The target is riboflavin synthase from an unclassified Nitrososphaerota.

Target sequence: MFTGIVEGTARVASVSAGAGDGRALRLTVELGRRAAGLRAGQSVALDGVCLTVTRRLAGGRCAFDVIGQTARLTSLGRVARGDRLNVERSMRAGARVEGHFVLGHVDGQGTVASAVRRGDETVLSIDVPARLARELPVRGSVAINGASMTVAARRGRRIRVHAIPHTLGLTNLGSLAAGDAVNVETDVLAKYALARSLPK

Starting antibody Fv, numbered sequentially along its heavy (H:) and light (L:) chains: VH: EVQLLESGGGLVQPGGSLRLSCAASGITFSFLDLLYWVRQAPGKGLEWIGSIDLLLGGTTYYADSAKGRFTISRDNSKNTLYLQMNSLRAEDTAVYYCARQELLRSSDSSLWGQGTLVTVSS VL: DIQMTQSPSSLSASVGDRVTITCQASESPPGSYVAWYQQKPGKAPKLLIYRASRLESGVPSRFSGSGSGTDFTLTISSLQPEDFATYYCQQLYYGDDVWITFGGGTKVEIK

Every complex described here is a computed model, and every outcome is a prediction drawn from those models rather than a measurement.

## Step 1: H:Phe31, H:Leu103 and L:Asp96

Together, H:F31L, H:L103R and L:D96S rank worse than the starting design. H:Phe31 in CDR-H1 lies against target Val15, Ser16, Ala17 and Leu25, while H:Leu103 and L:Asp96 only graze target Arg78 and Arg72, respectively. The variant cannot be placed reliably on the target. Losing the ring or adding positive charge near Arg78 could be responsible, but the effects cannot be separated.

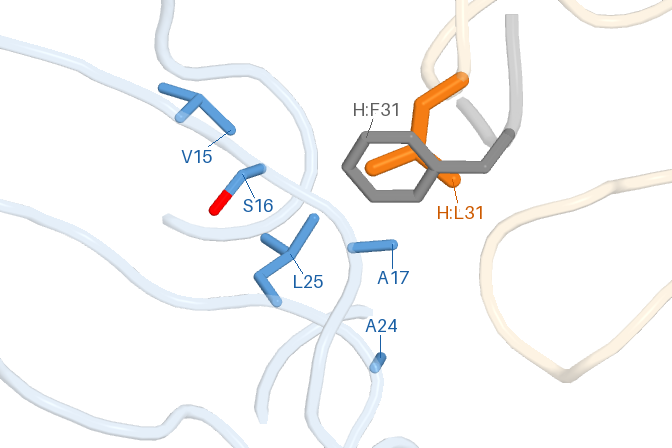
H:F31L beside target Val15, Ser16, Ala17 and Leu25, with the old side chain gray, the new one orange and target residues blue. The close-ups each come from a single predicted structure, whose polar contacts are dashed; a bond that most other predictions lack is treated as absent in the text.

## Step 2: H:Phe31

On its own, H:F31Q ranks far worse than the start. The model gives no dependable position for the glutamine. The largely nonpolar patch around target Val15 and Leu25 probably suits a broad hydrophobic ring much better than a flexible amide.

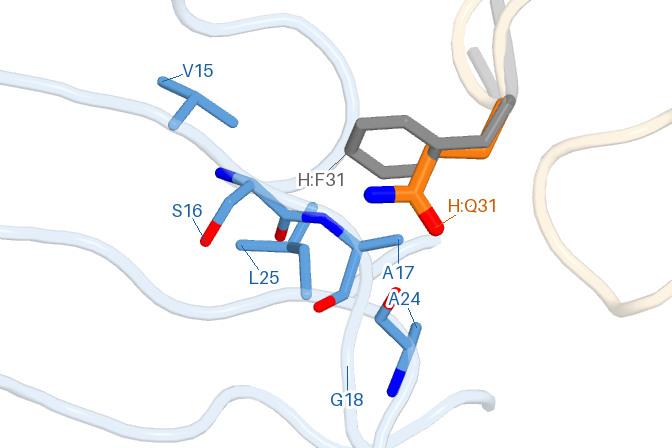
H:F31Q laid onto the earlier design's pose, near target Val15, Ala17 and Leu25.

## Step 3: L:Tyr33

The replacement L:Y33F ranks worse, so the start remains the running best. This CDR-L1 tyrosine rests against target Arg78 and hydrogen-bonds to it. Phenylalanine lacks only the hydroxyl, yet the modelled complex becomes uncertain, which suggests that a wholly nonpolar side chain fits poorly here.

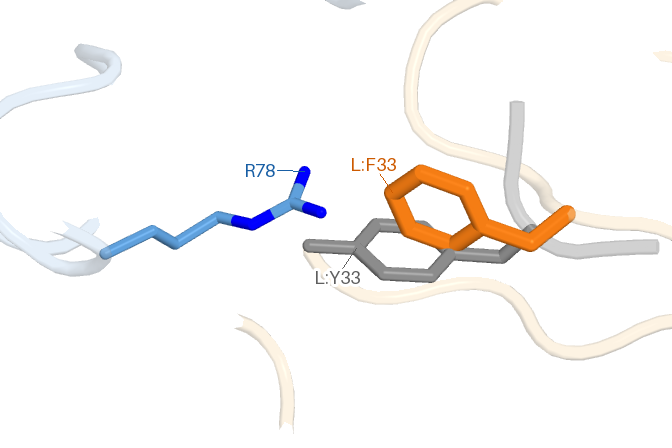
L:Y33F next to target Arg78.

## Step 4: H:Leu32, H:Leu55 and L:Ser28

Combining H:L32V, H:L55R and L:S28R gives a design that ranks worse than the start. H:Leu32 sits loosely by target Val15, Leu25, Gly77 and Val79, H:Leu55 meets target Ala24, and L:Ser28 makes a backbone hydrogen bond to target Arg157. No trustworthy arrangement emerges for the variant. Arginine may be unwelcome beside either a nonpolar patch or another arginine, though neither replacement is tested alone.

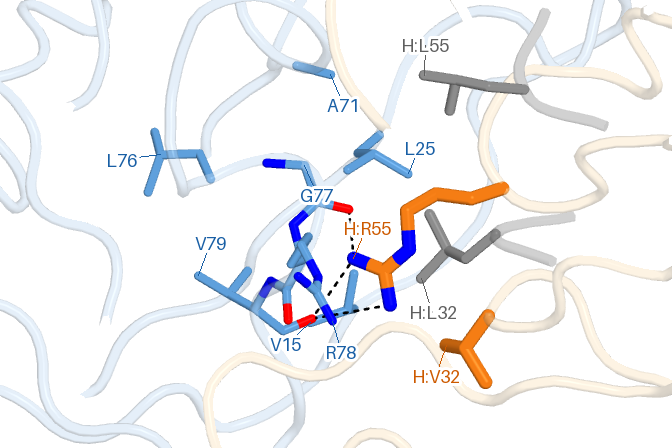
H:L55R and H:L32V among target Val15, Leu25, Ala71, Gly77 and Val79.

## Step 5: H:Leu32, H:Leu55 and H:Arg105

With H:L32T, H:L55F and H:R105H, the design ranks far worse than the start. H:Arg105 in CDR-H3 forms a salt bridge with target Asp47, hydrogen-bonds to Ser75, pairs backbone to backbone with Arg78, and lies along Arg78 and Val79. Histidine is shorter and mostly neutral, so it is unlikely to keep the salt bridge. However, the new contacts are unresolved, and the other two replacements may share the cost.

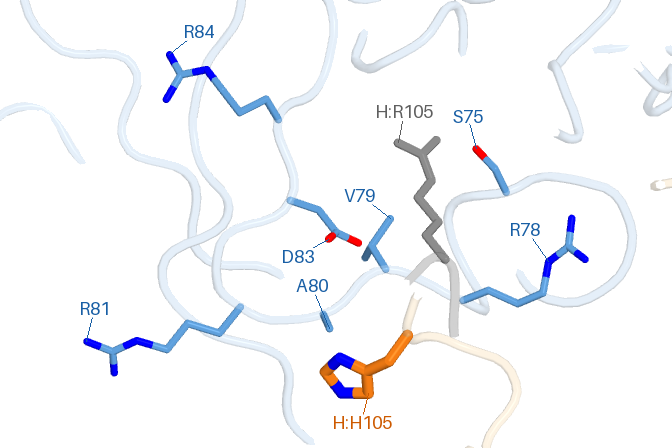
H:R105H overlaid on the earlier design's pose, with target Ser75, Arg78 and Val79.

## Step 6: H:Leu32

H:L32F alone ranks far worse than the start. Leucine makes only glancing contact here, but the larger ring yields no reliable complex. It may be too bulky, and it offers no hydrogen-bonding partner to the nearby backbone of target Gly77 and Val79.

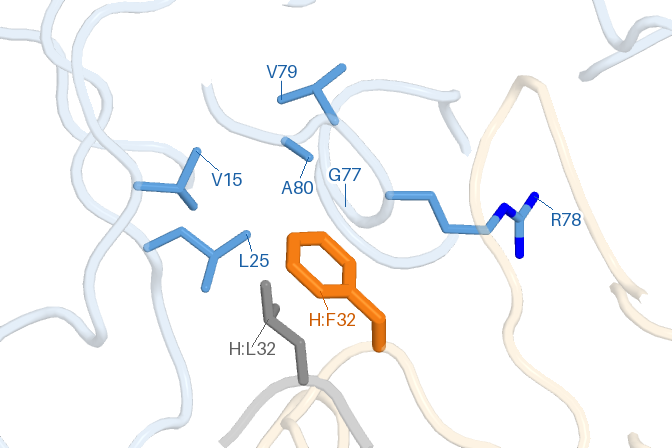
H:L32F near target Val15, Leu25, Gly77 and Val79.

## Step 7: L:Pro30

Against the start, L:P30K ranks far worse. The proline just brushes target Thr111, and the lysine variant has no clear placement, so direct contacts do not explain the drop. Proline restricts the backbone and may help hold CDR-L1 in shape.

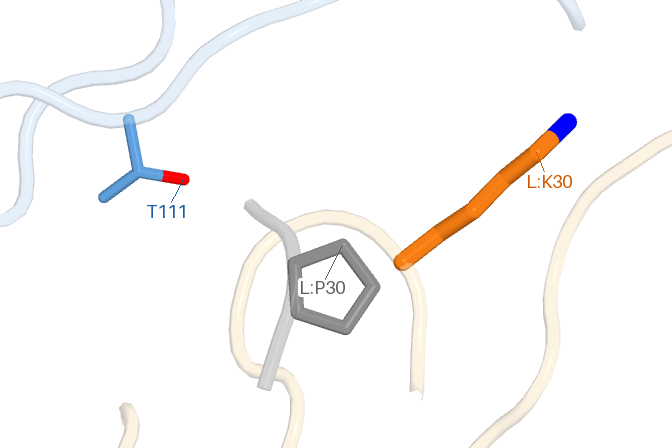
L:P30K beside target Thr111.

## Step 8: H:Phe31, H:Asp53 and H:Leu103

The set H:F31I, H:D53Q and H:L103R ranks worse than the start. It removes the ring from the target's Val15 patch, neutralizes the aspartate that pairs with target Arg72, and introduces positive charge near target Arg78. Any of these could hurt, and the modelled complex is too uncertain to say which does.

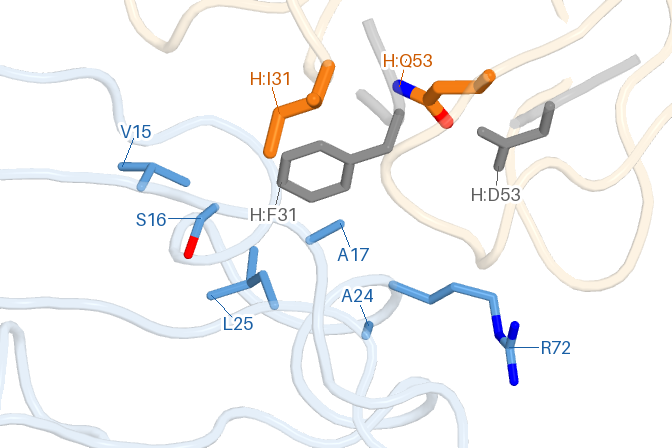
H:F31I and H:D53Q with target Val15, Ala17, Leu25 and Arg72.

## Step 9: L:Arg54

L:R54N ranks far worse, leaving the start as the running best. This CDR-L2 arginine forms a salt bridge with target Asp180, whereas the variant finds no dependable fit. Asparagine has neither the charge nor the reach of arginine, so the lost ion pair is the likely cause.

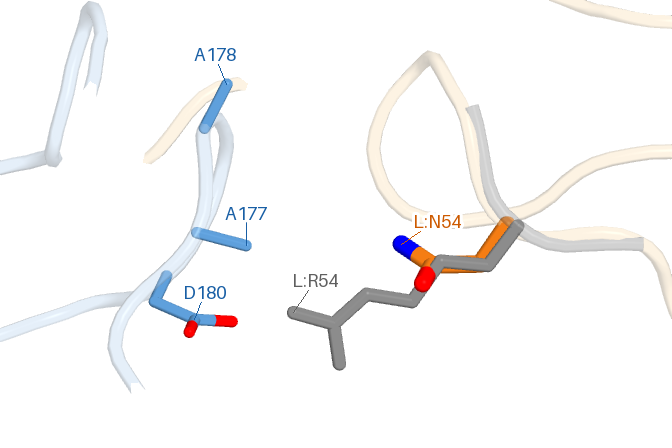
L:R54N superimposed on the earlier design's pose, by target Ala177, Ala178 and Asp180.

## Step 10: H:Leu32

H:L32H ranks better than the start and becomes the running best. Where leucine hardly engages, histidine hydrogen-bonds to the backbone of target Gly77 and Val79 and rests against Arg78. Nearby, H:Leu56 gives up contact with target Gly22 and gains it with Arg72.

A compact polar ring seems able to reach backbone groups that leucine and phenylalanine cannot satisfy. Valine and threonine may be too short, although both appear only alongside other replacements.

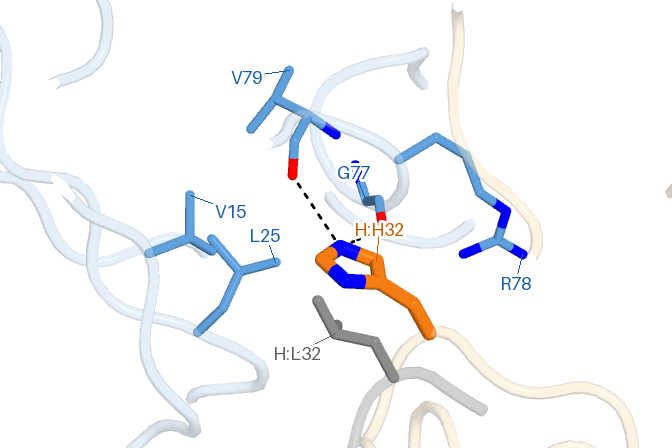
H:L32H near target Gly77, Arg78 and Val79.

## Step 11: L:Pro29, L:Gly31 and L:Tyr33

Adding L:P29D, L:G31P and L:Y33Q makes the design rank better than the running best, and all three are carried forward. L:Pro29 only skims target Arg157, whereas L:Asp29 sits against target Ala130 and hydrogen-bonds to its backbone. L:Pro31 trades the glycine's backbone hydrogen bond to target Thr111 for packing against Val128, Pro129 and Arg157. L:Tyr33 by now only grazes target Gly179 and Ala181, and glutamine is similarly loose by Thr111 and Gly179.

Elsewhere, L:Ser28 gains a hydrogen bond to target Arg157 and L:Arg51 meets target Gly179. H:His32 loses its bond to target Gly77, and L:Pro30 leaves target Val128. The reshaped CDR-L1 plausibly fits this surface better, but no single replacement can take the credit.

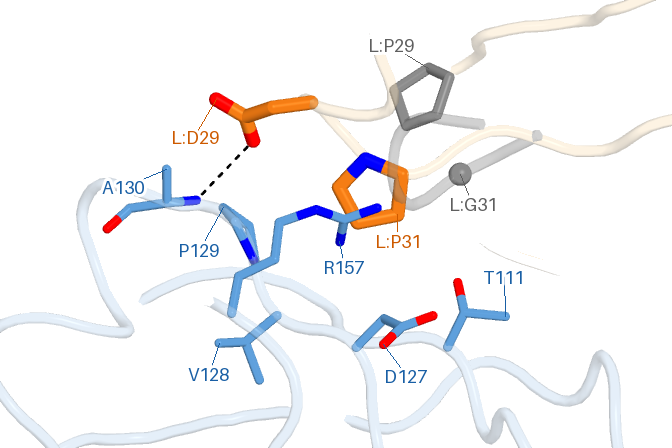
L:G31P and L:P29D with target Thr111, Val128, Pro129, Ala130 and Arg157.

## Step 12: H:Leu55, H:Leu56 and H:Leu103

H:L55I, H:L56I and H:L103N together rank far worse and are dropped. In the running best, H:Leu55 nestles against target Leu25, Ala71 and Gly77, H:Leu56 against Arg72, and H:Leu103 against Arg78. The variant's contacts cannot be assigned. Isoleucine branches closer to the backbone and asparagine is polar, so any of the three could disturb that packing.

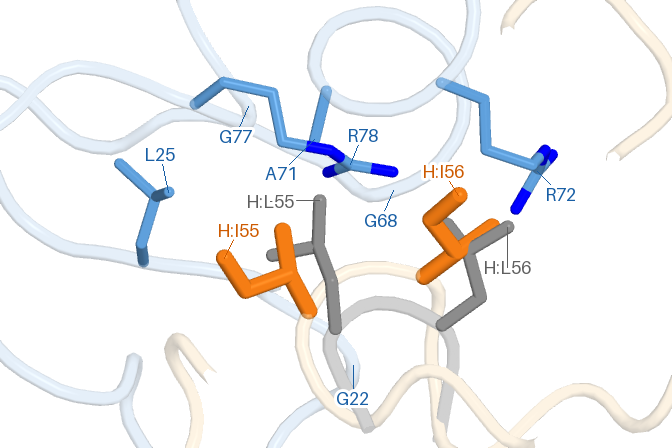
H:L55I and H:L56I among target Leu25, Gly68, Ala71, Arg72 and Gly77.

## Step 13: L:Asp29

The single replacement L:D29M ranks far worse than the running best, so aspartate stays. Methionine loses the hydrogen bond and packing at target Ala130 and merely brushes Arg157. L:Pro31 also parts from target Pro129 and Arg157, and H:Leu55 from Gly77, although H:Leu56 picks up Ala24. A short hydrogen-bond acceptor at L:29 appears to help seat the loop.

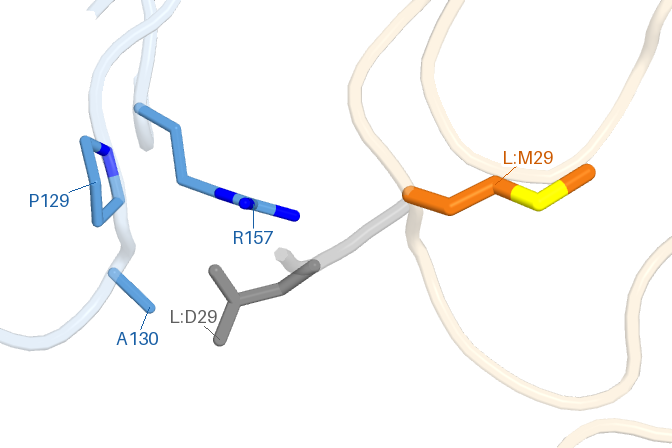
L:D29M beside target Pro129, Ala130 and Arg157.

## Step 14: H:Leu55

With H:L55H, the design ranks far worse, and the running best is unchanged. Leucine's close fit against target Leu25, Ala71 and Gly77 gives way to faint contact with Ala24, Leu25 and Gly77. Packing is also lost between H:Phe31 and target Ala17, L:Asp29 and Ala130, and L:Pro31 and Arg157. A new hydrogen bond from L:Gln33 to target Arg78 does not compensate. This nonpolar spot probably favors leucine's shape and hydrophobicity.

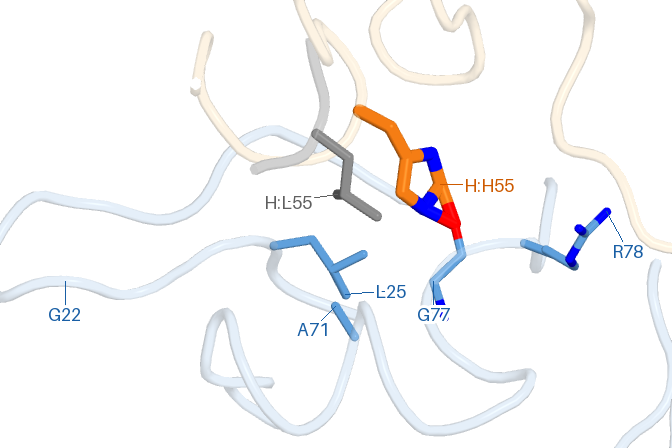
H:L55H near target Leu25, Ala71 and Gly77.

## Step 15: L:Gln33

L:Q33T ranks better than the running best and is kept. Glutamine lightly touches target Thr111 and Gly179, and threonine has no consistent target contact, so its own contacts do not explain the gain.

Instead, L:Pro30 settles against target Gly110, Val128 and Pro129. Meanwhile, L:Ser28 loses its added hydrogen bond to target Arg157, L:Asp29 its packing against Ala130, and L:Pro31 its packing against Pro129. The smaller polar side chain may act indirectly, by letting the loop shift.

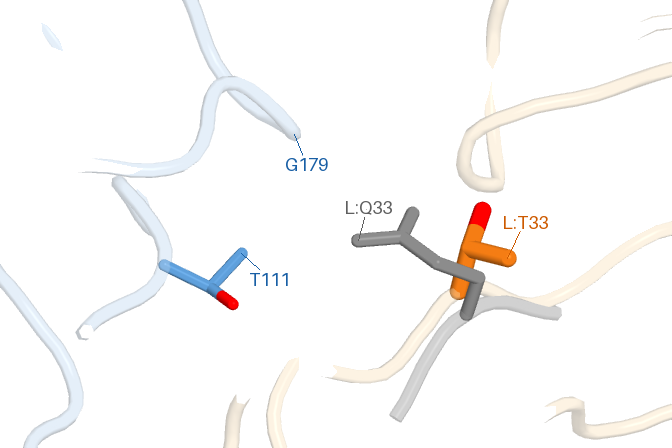
L:Q33T with target Thr111 and Gly179.

The best design overall carries H:L32H, L:P29D, L:G31P and L:Y33T. It ranks far better than the start, and its interface is predicted with confidence.

Its sequence is: VH: EVQLLESGGGLVQPGGSLRLSCAASGITFSFHDLLYWVRQAPGKGLEWIGSIDLLLGGTTYYADSAKGRFTISRDNSKNTLYLQMNSLRAEDTAVYYCARQELLRSSDSSLWGQGTLVTVSS VL: DIQMTQSPSSLSASVGDRVTITCQASESDPPSTVAWYQQKPGKAPKLLIYRASRLESGVPSRFSGSGSGTDFTLTISSLQPEDFATYYCQQLYYGDDVWITFGGGTKVEIK

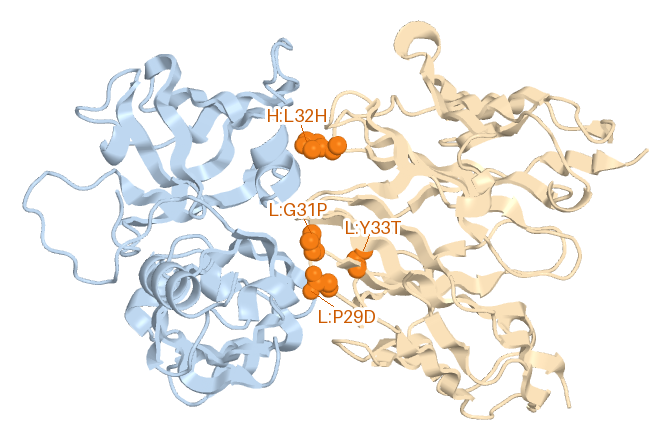
The whole final complex, with the target pale blue, the binder pale orange and side chains that differ from the start as orange spheres.

On the heavy chain, the predictions favor an aromatic ring at H:31 over target Val15 and Leu25, and leucine at H:55 against target Leu25, Ala71 and Gly77. At H:32 they favor histidine, which bonds to the backbone of target Val79. H:Arg105 pairs with target Asp47 and H:Leu56 covers target Gly68 and Arg72, though neither is varied alone.

On the light chain, they favor arginine at L:54, which joins L:Arg51 in pairing with target Asp180. CDR-L1 does best with aspartate at L:29 for the backbone of target Ala130, proline at L:30 against target Asp127 to Pro129, and a small polar residue at L:33. Further modelled contacts, not tested individually, link L:Ser28 to target Arg157, L:Pro31 to Gln109, L:Ser68 to Arg158 and L:Tyr94 to Arg78.

The predictions argue against polar replacements at H:31 or H:55, phenylalanine at H:32 or L:33, methionine at L:29, lysine at L:30 and a short neutral side chain at L:54.